The starting design was a 118-residue nanobody, modelled against the DOC domain of the probable E3 ubiquitin-protein ligase HERC2 from Drosophila melanogaster. All structures and binding outcomes here were computed, not measured.

Target: TSATLPSLGDSCSQMPPSDLIEDWSRCIRSLTVSSNEAAAKHLLNGSNQPWQSCSSGPCRHWIRLELHDRILVHSLTLKVSPEDHSHMPSLLEIRVGDCVDSLKEYTWIPVPAGASRVLLMQQVPTYYPWVEVVVKQCQNNGIQCKIHGIKFVGRRQQPDLQHILANAQFLASEYSAGV

Starting design: EVQLVESGGGLVQPGRSLTLSCAASGFTVGDYNMGWYRQAPGKQRELVAAINNVATWLADSVKGRFTISRDNAKNSIYLQMNSLRPEDTALYYCAASSGFGRPGGSYWGQGTQVTVSS

The two are predicted to dock like this:
Amino acid sequence: TSATLPSLGDSCSQMPPSDLIEDWSRCIRSLTVSSNEAAAKHLLNGSNQPWQSCSSGPCRHWIRLELHDRILVHSLTLKVSPEDHSHMPSLLEIRVGDCVDSLKEYTWIPVPAGASRVLLMQQVPTYYPWVEVVVKQCQNNGIQCKIHGIKFVGRRQQPDLQHILANAQFLASEYSAGV
Amino acid sequence: EVQLVESGGGLVQPGRSLTLSCAASGFTVGDYNMGWYRQAPGKQRELVAAINNVATWLADSVKGRFTISRDNAKNSIYLQMNSLRPEDTALYYCAASSGFGRPGGSYWGQGTQVTVSS
């Protein structure tokens, strides 16, 4: 191939917003939940029907996303209902990692009682194959949570342009490029 | 350079109060999810209080006794600890969570020891 990559610098050096992927099925390989698996589909299907966690058992309620290869989180937003206070989160923890059994804290988010949308992650520069949303506590000492949806916008992680250009220069050799 | 510097720890009798302070530099505290963790010997580190621009949160074990606040002018957060109990004895860390537009994870201070004993 030619010694010059076709203008990849034009698109690779500046990622326009049109490279965003709003179709969750192109971003999320799997979604699992801590309980009530039958309702988990409501989190991504746009129905605005709630996923409600089970009231029995441990207090830790979670939603776990497996991302497709090289998909970065551009934004992740949780839809909640401010009118149902005891089922509304008061503290969220976001966990990330390479393996589901070794997730680590990414951030924690206090949630006001009146919120309807909660921004969890934005413009994350690092690829994480696993993202977990943990409801650490509900408002008014609630023991169940209701989540009415997740909005995920992804973007594709670009290869390292400098590494690509260095390899292309090597293959083209200085003899073919001249000075 | 991001720095978090805790102060205000010490030895106190049960039932007394302490105020912990955390001064931040290298970022604006109002733009972050800020919090206080504590770690007792042999225990895992636990988040006990958190604050951001829209809400505060307190763990059940300290609710009603502790208060978290922020002073943007001093770029600092505070933990007011009232009615202290021996089980509050721990190394207390200030933390800032930096997930939005940045690599994930938390920045930590060195911690300040709180010891509650007769």
């Amino acid at each position: 191939t030619s010694a010059t990559l076709p203008s990849l610098g034009d698109s690779c050096s500046q990622m326009p917003p049109s490279d965003l992927i709003e179709d969750w099925s192109r971003c999320i390989r799997s979604l699992t939940v801590s309980s009530n698996e039958a309702a988990a589909k409501h989190l991504l299907n746009g129905s605005n029907q709630p996923w409600q966690s089970c009231s029995s058992g441990p207090c830790r309620h979670w939603i776990r996303l497996e991302l497709h290869d090289r998909i970065l989180v551009h934004s992740l937003t949780l839809k909640v209902s401010p009118e149902d206070h005891s089922h509304m989160p008061s503290l969220l923890e976001i966990r990330v990692g390479d393996c589901v059994d070794s997730l680590k804290e990414y951030t924690w988010i206090p949630v006001p009682a009146g919120a309807s949308r909660v921004l969890l992650m934005q413009q994350v520069p690092t690829y994480y194959p696993w993202v977990e949303v943990v409801v650490k506590q509900c408002q008014n000492n609630g023991i169940q949570c209701k989540i009415h949806g997740i909005k995920f916008v992804g973007r594709r992680q670009q290869p390292d342009l400098q590494h690509i250009l260095a390899n292309a220069q090597f293959l083209a050799s200085e003899y073919s490029a001249g000075v | 350079e991001v720095q978090l510097v805790e102060s205000g720890g010490g030895l106190v009798q049960p039932g007394r109060s302490l105020t912990l302070s955390c001064a931040a530099s290298g970022f604006t505290v109002g733009d972050y999810n800020m919090g206080w963790y504590r770690q007792a010997p042999g225990k895992q580190r636990e988040l006990v209080a958190a604050i951001n621009n829209v809400a505060t949160w307190l763990a059940d074990s300290v609710k009603g006794r502790f208060t978290i606040s922020r002073d943007n002018a001093k770029n600092s957060i505070y933990l007011q600890m009232n009615s202290l109990r021996p089980e509050d004895t721990a190394l207390y860390y200030c933390a800032a969570s930096s997930g939005f537009g940045r690599p994930g994870g938390s920045y930590w201070g060195q911690g300040t020891q709180v010891t509650v004993s007769s």

Numbering runs sequentially along each chain, without an antibody scheme, and mutations always belong to the binder.

The nanobody lay along the target strand spanning Glu105 to Pro110. Binder residues Asn33, Tyr37, Leu47, Ala50 and Ser97 surrounded target Trp108. On one side, CDR2 Trp57 rested against target Ser90, Leu91 and Gln137. On the other, CDR3 made backbone hydrogen bonds to target Tyr106 and set its Phe100 against target Leu119, Met121 and Gln122.

## Round 1: CDR2 and CDR3

For Val54Tyr, Ala55Phe, Phe100Lys and Pro103Thr, the predicted outcome was essentially unchanged affinity, so the start remained the running best. Lys100 traded the hydrophobic contacts with target Leu119 and Met121 for a hydrogen bond to target Gln123. Phe55 touched the same residues as alanine had, while Tyr54 and Thr103 gave up packing against target prolines.

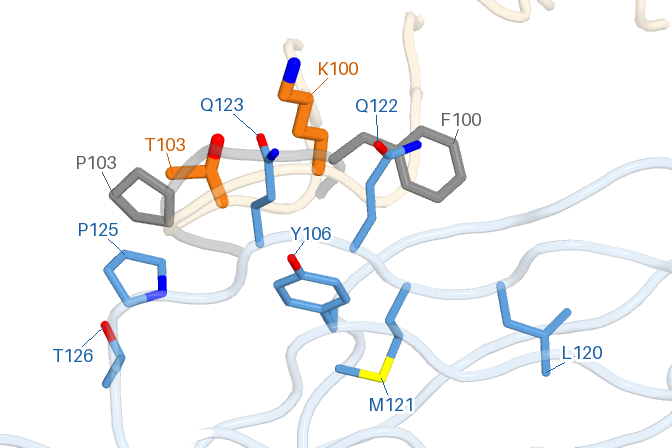
Phe100Lys and Pro103Thr near target Met121, Gln123 and Pro125, with old side chains gray, new ones orange and target residues blue. Throughout, dashed lines are the polar contacts of just the one model drawn; only those that persist from model to model count as bonds in the text.

## Round 2: Arginines in CDR3

Prediction placed Ser97Arg, Arg102Gln, Gly105Arg and Ser106Arg above the running best, and all four were carried forward. Ser97 had hydrogen-bonded to target Thr107. The longer, positive Arg97 formed a salt bridge with target Glu105 while still lying against target Thr107 and Trp108. The other three positions lost hydrogen bonds, which makes the salt bridge a plausible explanation, though it was never tested alone.

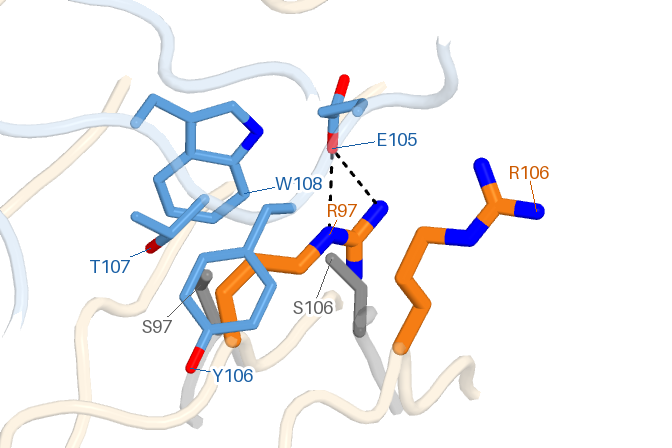
Ser97Arg and Ser106Arg beside target Glu105 through Trp108.

## Round 3: Positions 35 and 95

When Gly35Leu and Ala95Phe were introduced, predicted binding was greatly weakened, and both were dropped. Ala95 had sat against target Trp108, and Gly35 had grazed it. The variant could not be placed reliably, so its contacts are unknown. The larger side chains may have left no room for the target's indole ring.

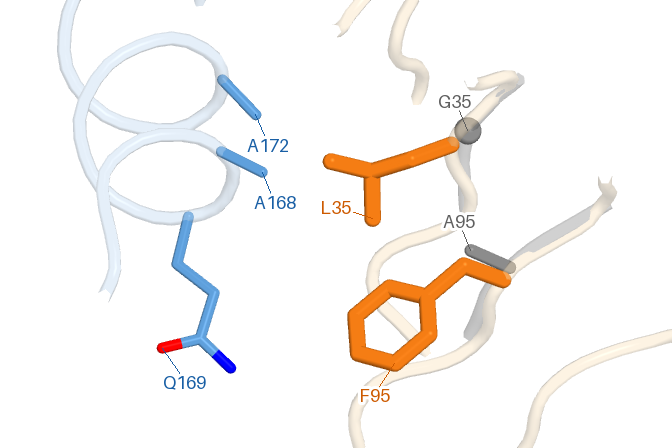
Gly35Leu and Ala95Phe, with the old binder overlaid on the new pose, near target Ala168, Gln169 and Ala172.

## Round 4: Positions 35 and 97

Following Gly35Met and Arg97Phe, the binder was expected to bind far more weakly, and neither was kept. Phe97 could not form the salt bridge to target Glu105. Met35 reached target Trp108, but binder Asn33 lost its hold on target Thr107 and Trp108. Lost charge pairing, crowding or both could account for the result.

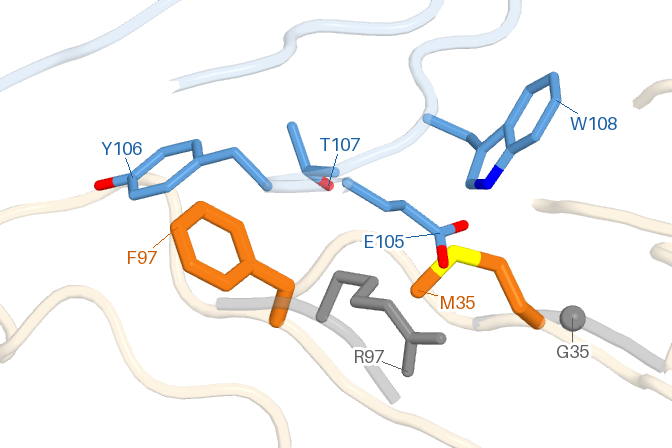
Arg97Phe and Gly35Met beside target Glu105 through Trp108.

## Round 5: Positions 103 and 106

Modelled binding by the Pro103Arg, Arg106Ser variant resembled that of the running best, which stayed in place. Arg103 lost proline's contact with target Pro125, and Ser106 gave up only a marginal touch on target Glu105. New hydrogen bonds from binder Ser98 and Gly101 may have offset reduced packing by binder Phe100.

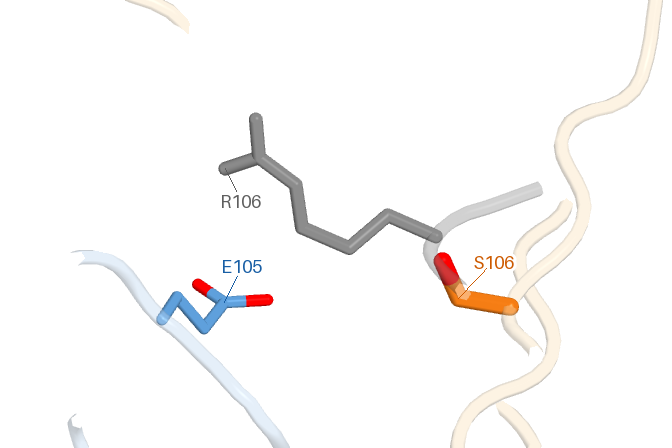
Arg106Ser near target Glu105.

## Round 6: Positions 52 and 106

Asn52Thr with Arg106Ser gave a predicted gain of affinity and became the running best. Thr52 stayed against target Pro110 without asparagine's hydrogen bond to its backbone. Ser106 had no lasting partner, and binder Ser98 gained a backbone hydrogen bond to target Thr107. Threonine's methyl group may suit the nonpolar proline ring, but the contacts do not clearly explain the gain.

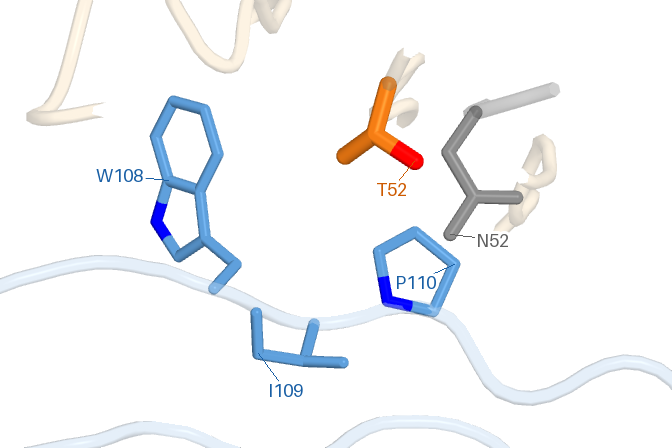
Asn52Thr beside target Trp108, Ile109 and Pro110.

## Round 7: Positions 58 and 103

The calculation put Leu58Tyr with Pro103Arg below the running best, and the pair was discarded. Position 58 only skimmed target Gln137 with either side chain. Arg103 kept the contact with target Pro125 and reached target His163, Asn167 and Phe170, outside the main site, while binder Ala95 left target Trp108. Peripheral contacts apparently did not make up for a central one.

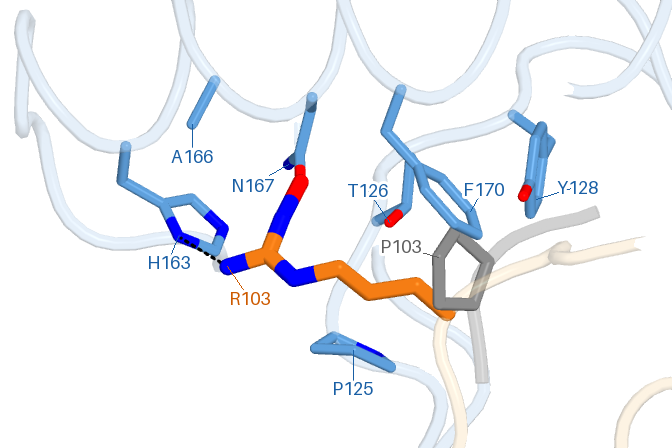
Pro103Arg with target Pro125, His163, Asn167 and Phe170.

## Round 8: Positions 103 and 104

With Pro103Glu and Gly104Leu introduced, computed binding improved slightly, and both were kept. Glu103 exchanged packing against target Pro125 for a hydrogen bond to target Thr126. Leu104 preserved glycine's backbone hydrogen bond to target Tyr128 and added a side chain among target Val96, Lys104, Tyr106 and Tyr128. Covering this largely nonpolar patch may have helped.

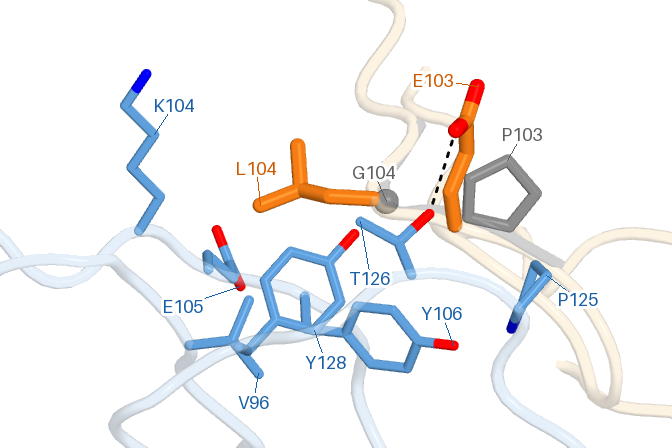
Gly104Leu and Pro103Glu among target Val96, Tyr106, Thr126 and Tyr128.

## Round 9: Positions 57 and 104

After Trp57Gln and Leu104Arg, the design was predicted to bind much more weakly and was set aside. No dependable pose emerged. Trp57 had covered target Ser90, Leu91, Pro110 and Gln137, and Leu104 the patch around target Tyr106. Polar replacements probably removed useful hydrophobic packing, although their separate effects are unknown.

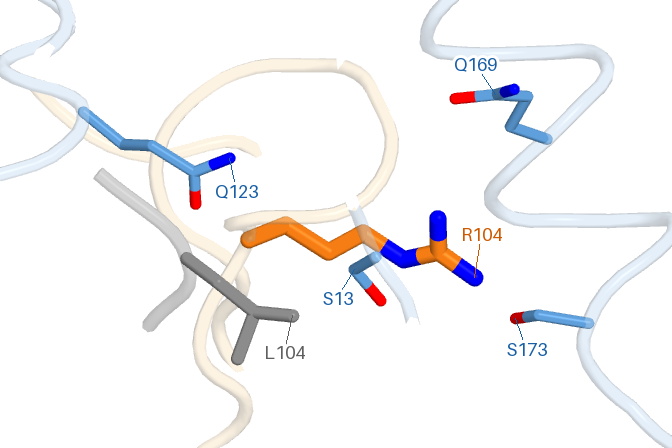
Leu104Arg, with the old binder overlaid on the new pose, near target Ser13, Gln123, Gln169 and Ser173.

## Round 10: All three CDRs

Predicted binding with Asp31Ser, Leu58Tyr, Glu103Pro and Ser106Arg was similar to that of the running best, so none was retained. Positions 31 and 58 made little or no contact before or after. Pro103 returned to target Pro125 at the cost of the bond to target Thr126. Arg106 hydrogen-bonded to the backbone of target Glu105 but approached the positive target Lys104, so attraction and repulsion may have cancelled.

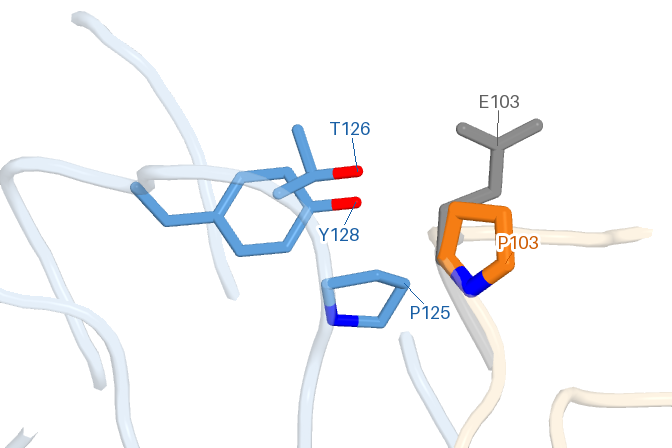
Glu103Pro beside target Pro125, Thr126 and Tyr128.

## Round 11: Positions 100 and 103

For Phe100Tyr and Glu103Gly, the prediction was no real change in affinity, and the running best stood. Tyr100 kept phenylalanine's packing and added a hydrogen bond to the backbone of target Leu119. Gly103 lost the bond to target Thr126. Either these changes balanced or neither bond mattered much.

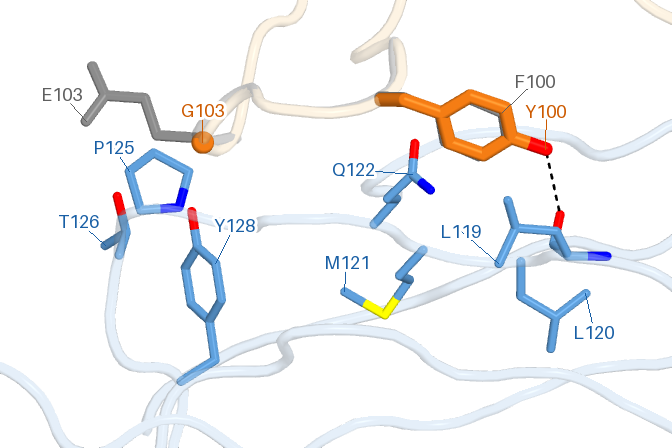
Phe100Tyr and Glu103Gly with target Leu119, Met121, Gln122 and Thr126.

## Round 12: Positions 100 and 104

Phe100Trp with Leu104Ala was computed to be about level with the running best and was not adopted. Trp100 met the same three target residues as phenylalanine. Ala104 no longer reached target Val96 but kept the other contacts, suggesting that a small nonpolar side chain could do much of leucine's work.

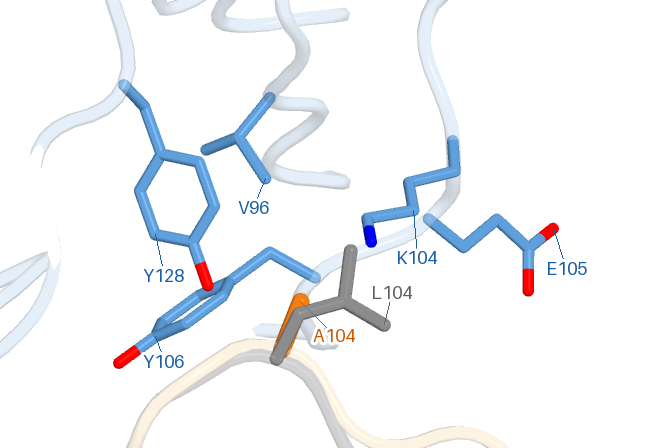
Leu104Ala among target Val96, Lys104, Tyr106 and Tyr128.

## Round 13: Positions 57 and 103

When Trp57Phe and Glu103Trp entered the running best, modelled binding fell sharply, and both were rejected. The smaller Phe57 lost target Ser90 and Pro110, while Trp103 left target Thr126 for a surface including target Leu5, Leu8 and Cys12. The pose shifted, and binder Asn33 and Tyr37 lost contacts with the central strand. Either mutation could have driven that movement.

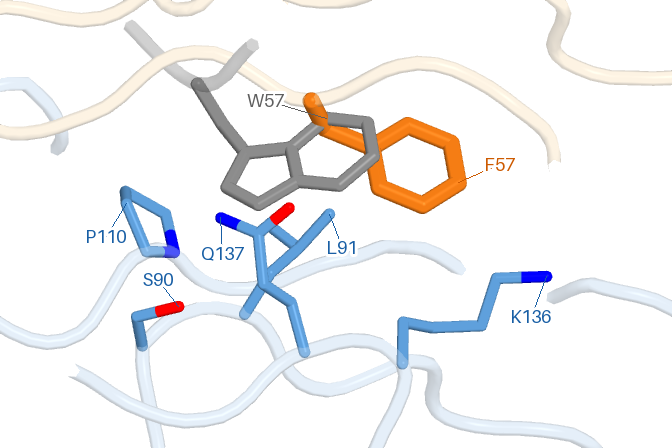
Trp57Phe with target Ser90, Leu91, Pro110, Lys136 and Gln137.

## Round 14: Positions 59 and 98

Following Ala59His and Ser98Trp, expected binding was far weaker, and the running best was unchanged. Position 59 still only brushed target Gln137. Trp98 stayed against target Tyr106 but lost serine's backbone pairing with it, and binder Tyr37 and Ala95 no longer packed against target Trp108. The bulky ring may have disturbed the loop's fit along the strand.

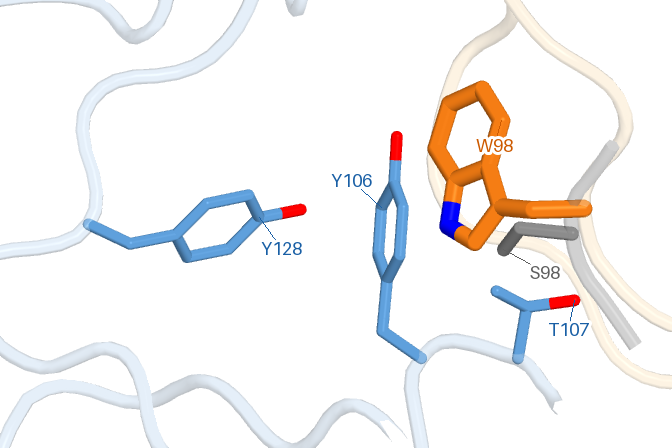
Ser98Trp beside target Tyr106, Thr107 and Tyr128.

## Round 15: Positions 54 and 105

Computed binding by the Val54Phe, Arg105Ser variant resembled that of the running best, and neither mutation was carried on. Valine had no stable partner by this stage, whereas Phe54 touched target Gly9. Arginine and serine at 105 both merely grazed target Tyr106. Both positions appeared peripheral.

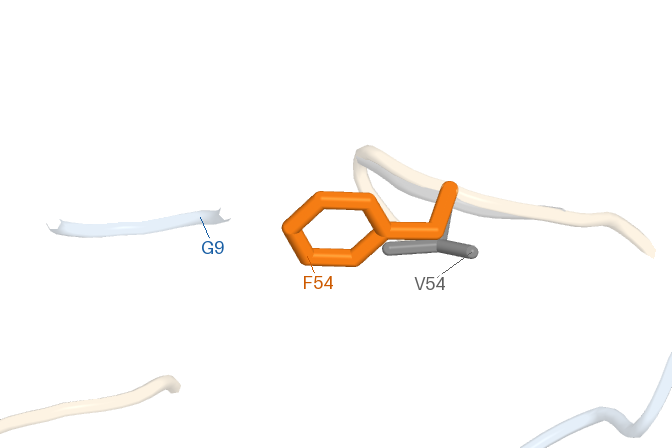
Val54Phe near target Gly9.

## Round 16: Positions 52 and 102

Thr52Trp with Gln102Tyr brought a predicted loss of affinity and was dropped. Trp52 still lay against target Pro110, and Tyr102 kept the backbone hydrogen bond to target Tyr106. Binder Glu103 lost its bond to target Thr126, but other hydrogen bonds formed, so the contacts leave this loss unexplained.

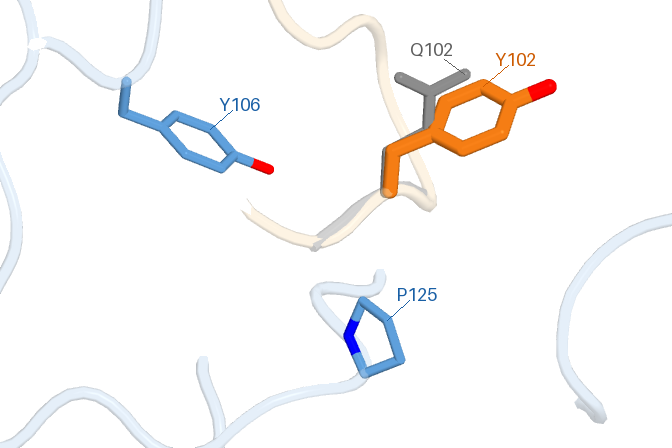
Gln102Tyr beside target Tyr106 and Pro125.

## The overall best design

The round 8 design was the best of the series, with predicted binding far above the start. It carried Asn52Thr, Ser97Arg, Arg102Gln, Pro103Glu, Gly104Leu and Gly105Arg, position 106 having returned to serine.

Final design: EVQLVESGGGLVQPGRSLTLSCAASGFTVGDYNMGWYRQAPGKQRELVAAITNVATWLADSVKGRFTISRDNAKNSIYLQMNSLRPEDTALYYCAARSGFGQELRSYWGQGTQVTVSS

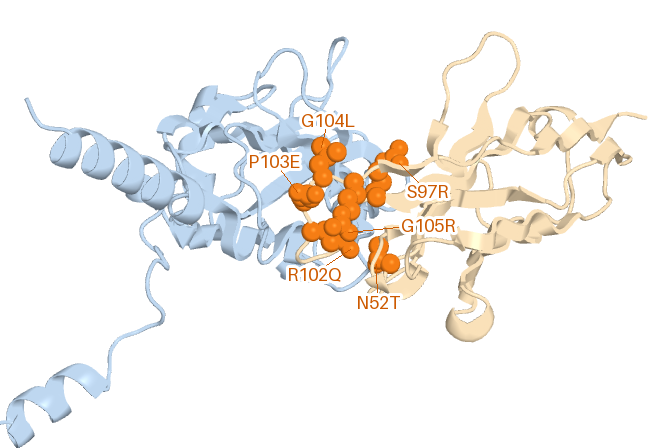
The final complex, with the target pale blue, the binder pale orange and side chains that differ from the start as orange spheres.

## What this target wants

Because mutations came in groups, preferences at single positions remain inferences. The predictions favored a close fit around target Trp108, supplied by binder Asn33 and Tyr37 with small residues at 35 and 95. They also favored a long, positive side chain at binder 97 facing target Glu105, and a small Ser98 whose backbone could pair with target Tyr106.

On the flanks, the preferred binder had tryptophan at 57, a compact threonine at 52 and a nonpolar residue at 104. Any of three aromatics fitted at 100, where even lysine was tolerated in one combination. Binder positions 31, 54, 105 and 106 were permissive, and 103 accepted several small or medium side chains.

The predictions disfavored combinations that put bulk at binder 35, 52, 95 or 98, replaced Trp57 or removed the charge at 97. Extra contacts at the edges did not rescue variants that loosened their hold on target Trp108.